Design review of a nanobody against a Rhodoblastus MerR family regulator

The target was a MerR family transcriptional regulator from Rhodoblastus, possibly a single domain of the full protein. Its site was mostly helical, mixing nonpolar residues such as I40, A43, F47 and L54 with charged ones such as R49, D50, R75 and the loop residue R11. None of the binders was made or assayed, and all structures and binding effects were computed.

Target sequence: MQSRTFILQARIEAEELEQWCAEGWLLPCATESGREFSDIDLARAHFIRDLLALGVNREGVPIVLDLVDQIHGLRRMTRDLMEAVKALQEERDAK

Starting nanobody: EVQLVESGGGLVQPGGSLRLSCVGSGRFFRLSSVGWYRQAPGQEPEFLARIILNGNAEYADSVKGRFTISRDLAKSTVYLQMDYLKPEDTAVYYCNAISYLDLEIAWGQGTQVTVSS

Residues are numbered sequentially along each chain, not by an antibody scheme. The starting binder engaged the site through all three CDRs and its framework residue F47. Each step altered the baseline, meaning the best design up to that point.

The first step, Y100R in CDR3, left the binder's predicted hold on the target looser. The tyrosine had rested against target F47 and D50 and hydrogen bonded to D50, while the arginine variant could not be placed reliably. A flexible cation was probably a poor substitute for the ring, even with an acid nearby.

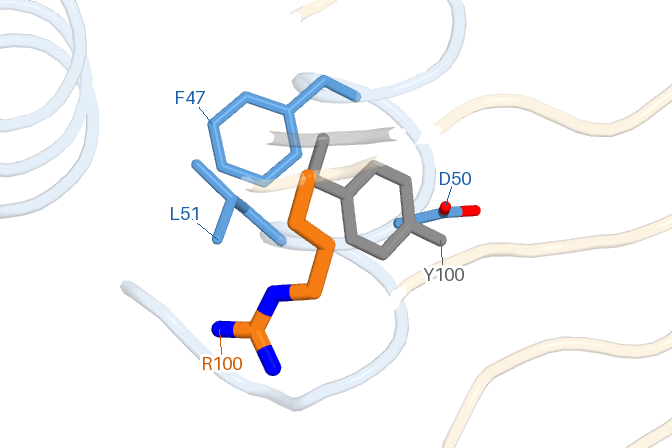
Y100R beside target F47, D50 and L51, with the old side chain gray, the new one orange and target residues blue. The close-ups each come from a single predicted structure, whose polar contacts are dashed; the description keeps to bonds found in a majority of the models.

E58Q in CDR2 was predicted to reduce affinity relative to the baseline. The glutamate had formed salt bridges with target R11 and R49, and without it no dependable pose emerged. Glutamine has nearly the same shape but no charge, which suggested that the charge mattered.

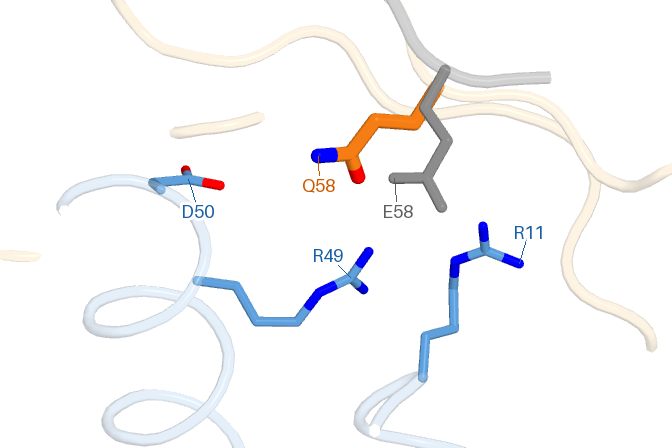
E58Q with target R11, R49 and D50.

For the E104I variant, in CDR3, predicted affinity rose, and it became the baseline. The glutamate had only grazed target A43, the isoleucine made no lasting contact, and binder F28 lost its contact with target R75. These changes did not explain the gain, though removing an unpaired charge may have helped.

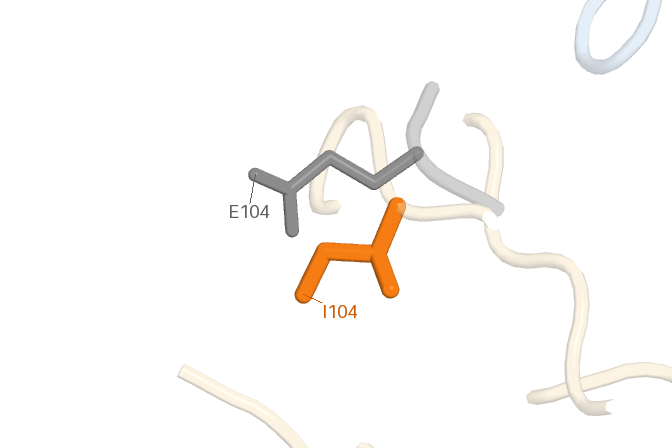
E104I, with no target residue close enough to be drawn.

Predicted affinity after N54R in CDR2 together with Y100E stood below that of the baseline. In this baseline Y100 lay among target A43, R44, F47, V68 and H72, hydrogen bonding to R44 and D69. Glutamate gained a salt bridge to R44 but gave up A43 and brought its charge close to D69. Binder R54 lost the asparagine's contact with target L54. Elsewhere, binder N56 gained a hydrogen bond to the backbone of target A53, and L101 lost its backbone bond to target H72. Neither substitution could be blamed alone.

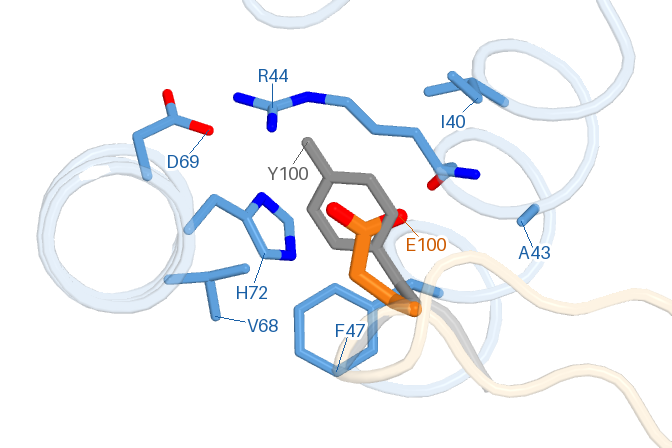
Y100E among target I40, A43, R44, F47, V68, D69 and H72.

With Y100F, modelled binding stayed about the same, and tyrosine was retained. Phenylalanine kept the ring's packing and the backbone hydrogen bond to target H72 but lost the bonds to R44 and D69, while binder I105 left target L42. The ring evidently mattered more than its hydroxyl.

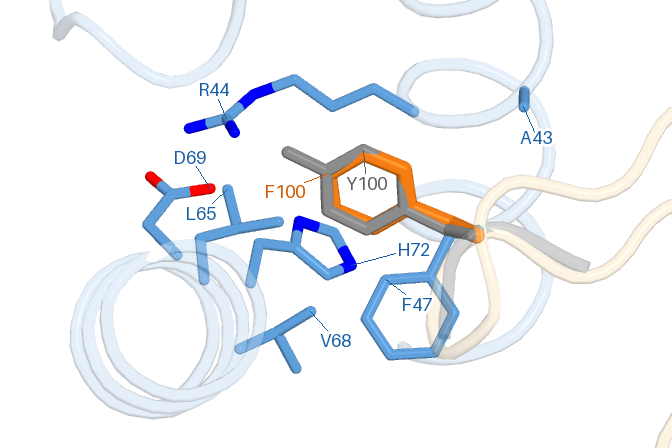
Y100F among target A43, R44, F47, L65, V68, D69 and H72.

Y100W rendered the binder less potent at binding the target, as predicted. Tryptophan added packing against target L65 and D69 and lost the same hydrogen bonds and I105 contact as phenylalanine. Since those losses had been tolerated, the larger ring was the likelier problem.

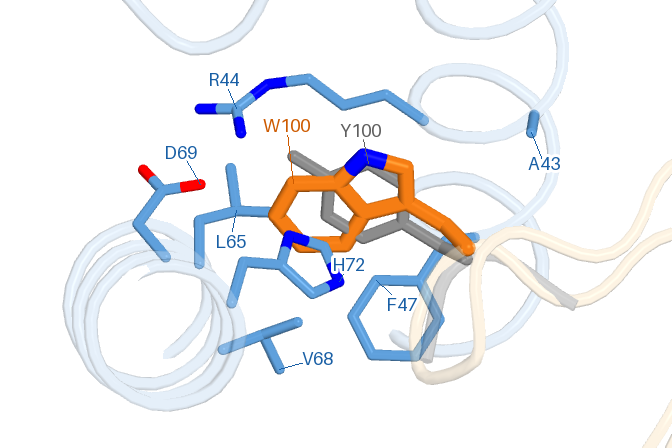
Y100W among target A43, R44, F47, L65, V68, D69 and H72.

S33F in CDR1 left the predicted hold about as it was and was not adopted. The serine's hydrogen bond to target D50 disappeared, and phenylalanine found no stable partner. Binder Y37 picked up target Q9 and binder L53 picked up D50, while I98 and I105 lost target H46 and L42, respectively. The gains and losses may have cancelled.

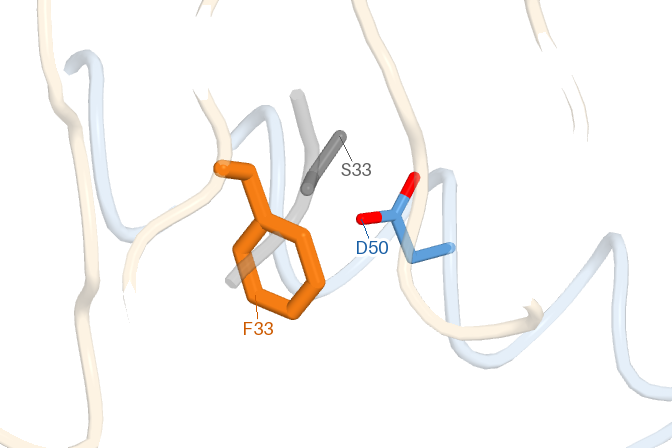
S33F with target D50.

L101F in CDR3 was predicted to reduce affinity. Leucine had sat against target V68, with its backbone hydrogen bonded to H72 and R75. The variant had no trustworthy pose, perhaps because a rigid ring could not fit while the backbone held those bonds.

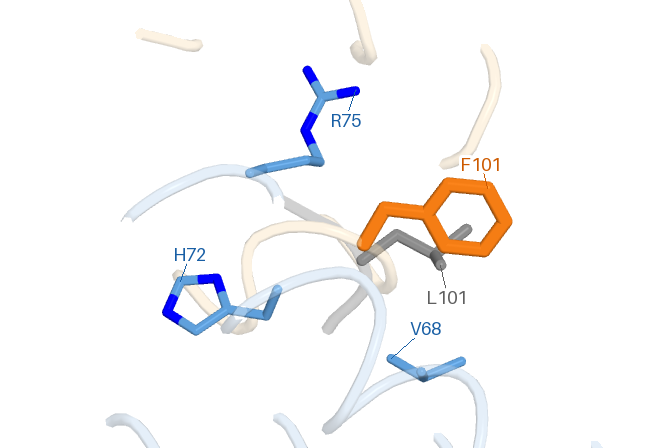
L101F with target V68, H72 and R75.

For the L103V variant, also in CDR3, computed affinity fell. Both side chains touched target I40 and H72, so the contacts alone did not account for it. The shorter, beta-branched valine may have fitted less closely or suited the loop less well.

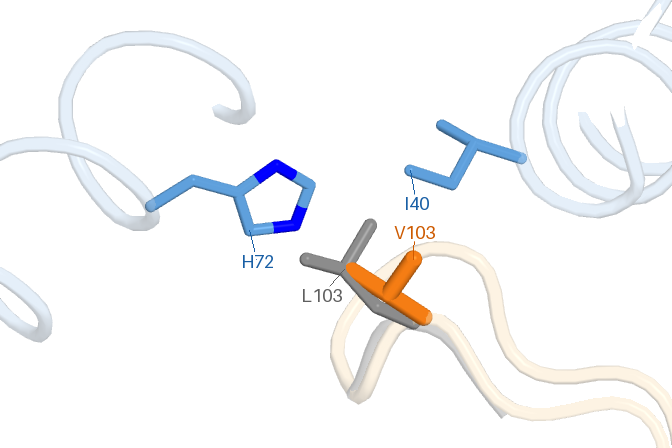
L103V with target I40 and H72.

Predicted affinity after N54D together with I105V in CDR3 stood about level with the baseline, which was kept. Aspartate lost the contact with target L54, and valine kept target D39 but no longer reached L42. Both lost contacts seemed dispensable, unless the substitutions offset each other.

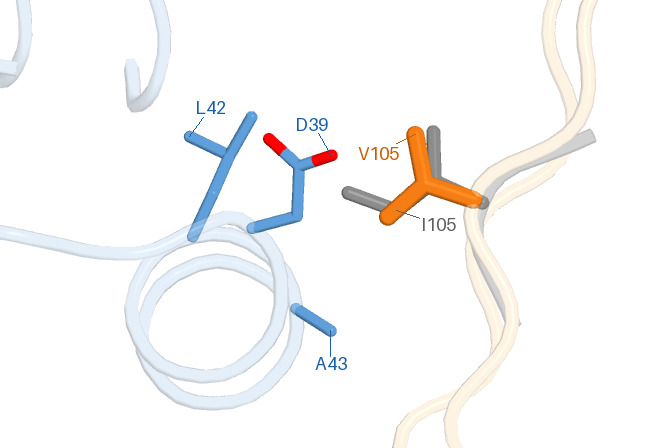
I105V with target D39, L42 and A43.

With E58Y, modelled binding deteriorated sharply. Glutamate had lain against target R11 and paired with both R11 and R49, whereas the tyrosine variant could not be positioned with confidence. Like glutamine, tyrosine removed the charge, and its bulk may have added to the cost.

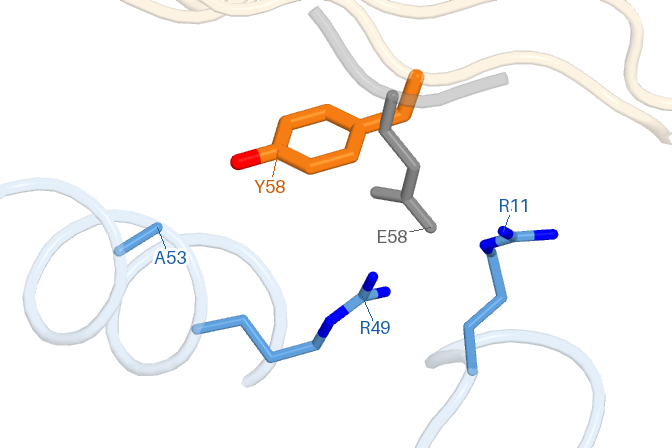
E58Y with target R11, R49 and A53.

I105K rendered the binder less potent in the prediction. Isoleucine had touched target D39 and L42, while lysine lost L42 and formed a salt bridge with D39. Since L42 had been lost before without evident harm, the new charge may have been at fault, as a surface salt bridge often fails to repay the cost of displacing water.

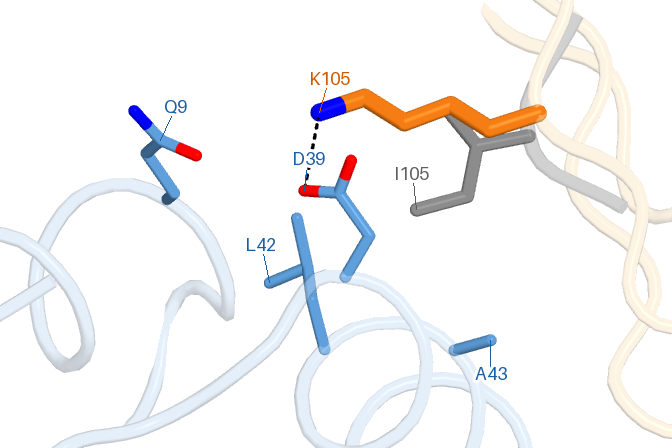
I105K with target Q9, D39, L42 and A43.

R50T and N54E, both in CDR2, left the predicted hold tighter, and both entered the baseline. Binder R50 had brushed target H46, T50 brushed target R11, and E54 lost the contact with target L54. No strong new contact explained the gain. A more negative CDR2 may have suited the region around target R11 and R49, but neither substitution was tried alone.

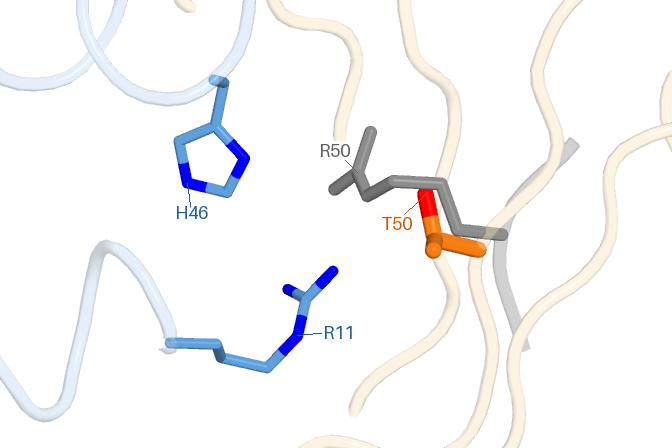
R50T with target R11 and H46.

I98V with I105V, both in CDR3, was predicted to reduce affinity. Position 98 kept target A43 but lost H46, and position 105 went from firm to marginal contact with target D39 and A43. Shortening both side chains probably thinned the packing against this helix, though their shares could not be separated.

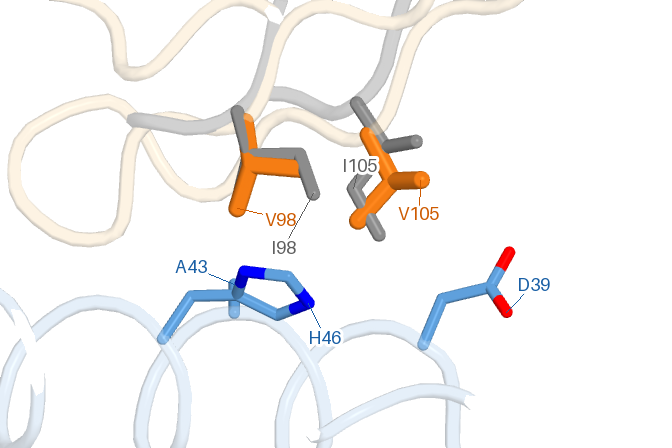
I98V and I105V with target D39, A43 and H46.

For the variant combining T50Q and I98D, predicted affinity fell. Glutamine reached past target R11 to H46 and R49, but touched all three only lightly. Aspartate kept target A43 and H46 and added a hydrogen bond to H46, while binder Y100 gained target I40. Partly burying a charge at 98 may have outweighed these additions, but the glutamine could also have been responsible.

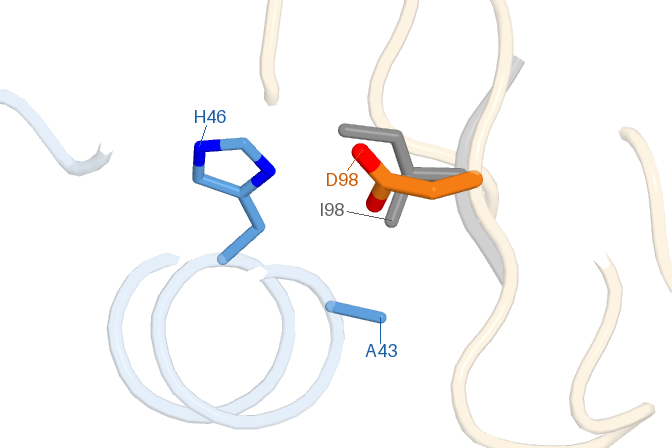
I98D with target A43 and H46.

Computed affinity after L103E and I105H stood about level with the baseline, and the pair was not carried forward. Glutamate kept target H72 and exchanged I40 for a salt bridge with R75. Histidine gave up target D39 and A43 and only skimmed L42. The salt bridge may have compensated for the lost packing.

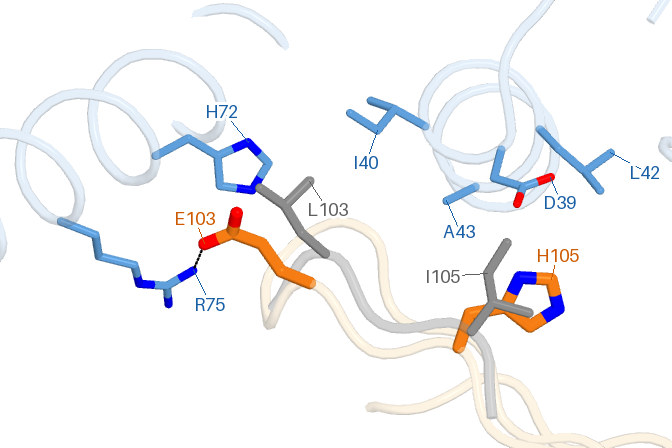
L103E and I105H with target D39, I40, L42, A43, H72 and R75.

With I98P, modelled binding improved, giving a new baseline. Proline kept target H46 but lost A43. Binder S33 gained a hydrogen bond to target D50, while D102 lost its salt bridge to target R75. That exchange did not clearly explain the gain, and proline may instead have stiffened the base of CDR3 in a useful shape.

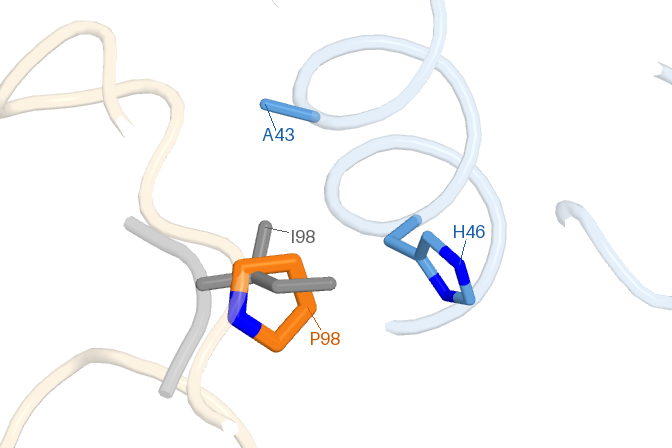
I98P with target A43 and H46.

I52M in CDR2 rendered the binder far less potent in the prediction and was dropped. Isoleucine had been seated against target D50 and L54, whereas methionine only grazed R49 and D50. New contacts from binder E54 to target A53 and from P98 to target A43 did not make up for it. The compact, branched side chain probably supplied a fit that flexible methionine could not.

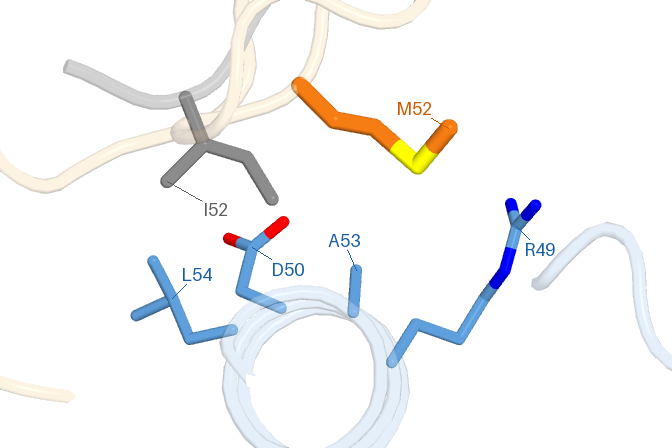
I52M with target R49, D50, A53 and L54.

The best design carried R50T, N54E, I98P and E104I. It was predicted to bind far better than the start, with moderate confidence in the modelled interface.

Final nanobody: EVQLVESGGGLVQPGGSLRLSCVGSGRFFRLSSVGWYRQAPGQEPEFLATIILEGNAEYADSVKGRFTISRDLAKSTVYLQMDYLKPEDTAVYYCNAPSYLDLIIAWGQGTQVTVSS

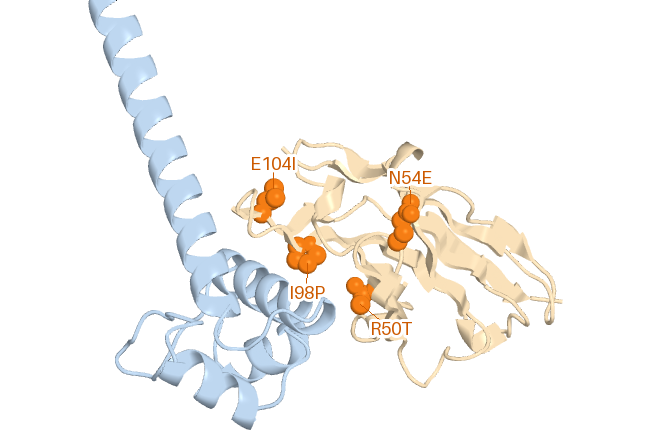
The final complex, with the target pale blue, the binder pale orange and side chains that differ from the start as orange spheres.

For this target, the predictions favored an acid at binder position 58 facing target R11 and R49, and isoleucine at 52 against target D50 and L54. In CDR3 they favored tyrosine or phenylalanine at 100, among target A43, R44, F47, V68 and H72, and leucine at 101, with its backbone bonded to target H72 and R75. Proline at 98, beside target H46, and isoleucine at the outlying 104 were each preferred to the original residue, while threonine at 50 and glutamate at 54 were supported only as a pair. Positions 33, 103 and 105 tolerated some change. The predictions argued against neutralizing 58, putting methionine at 52, placing a charge or tryptophan at 100, enlarging 101 to phenylalanine, shortening 103 to valine and putting lysine at 105. An added salt bridge or hydrogen bond was not by itself a sign of better predicted binding.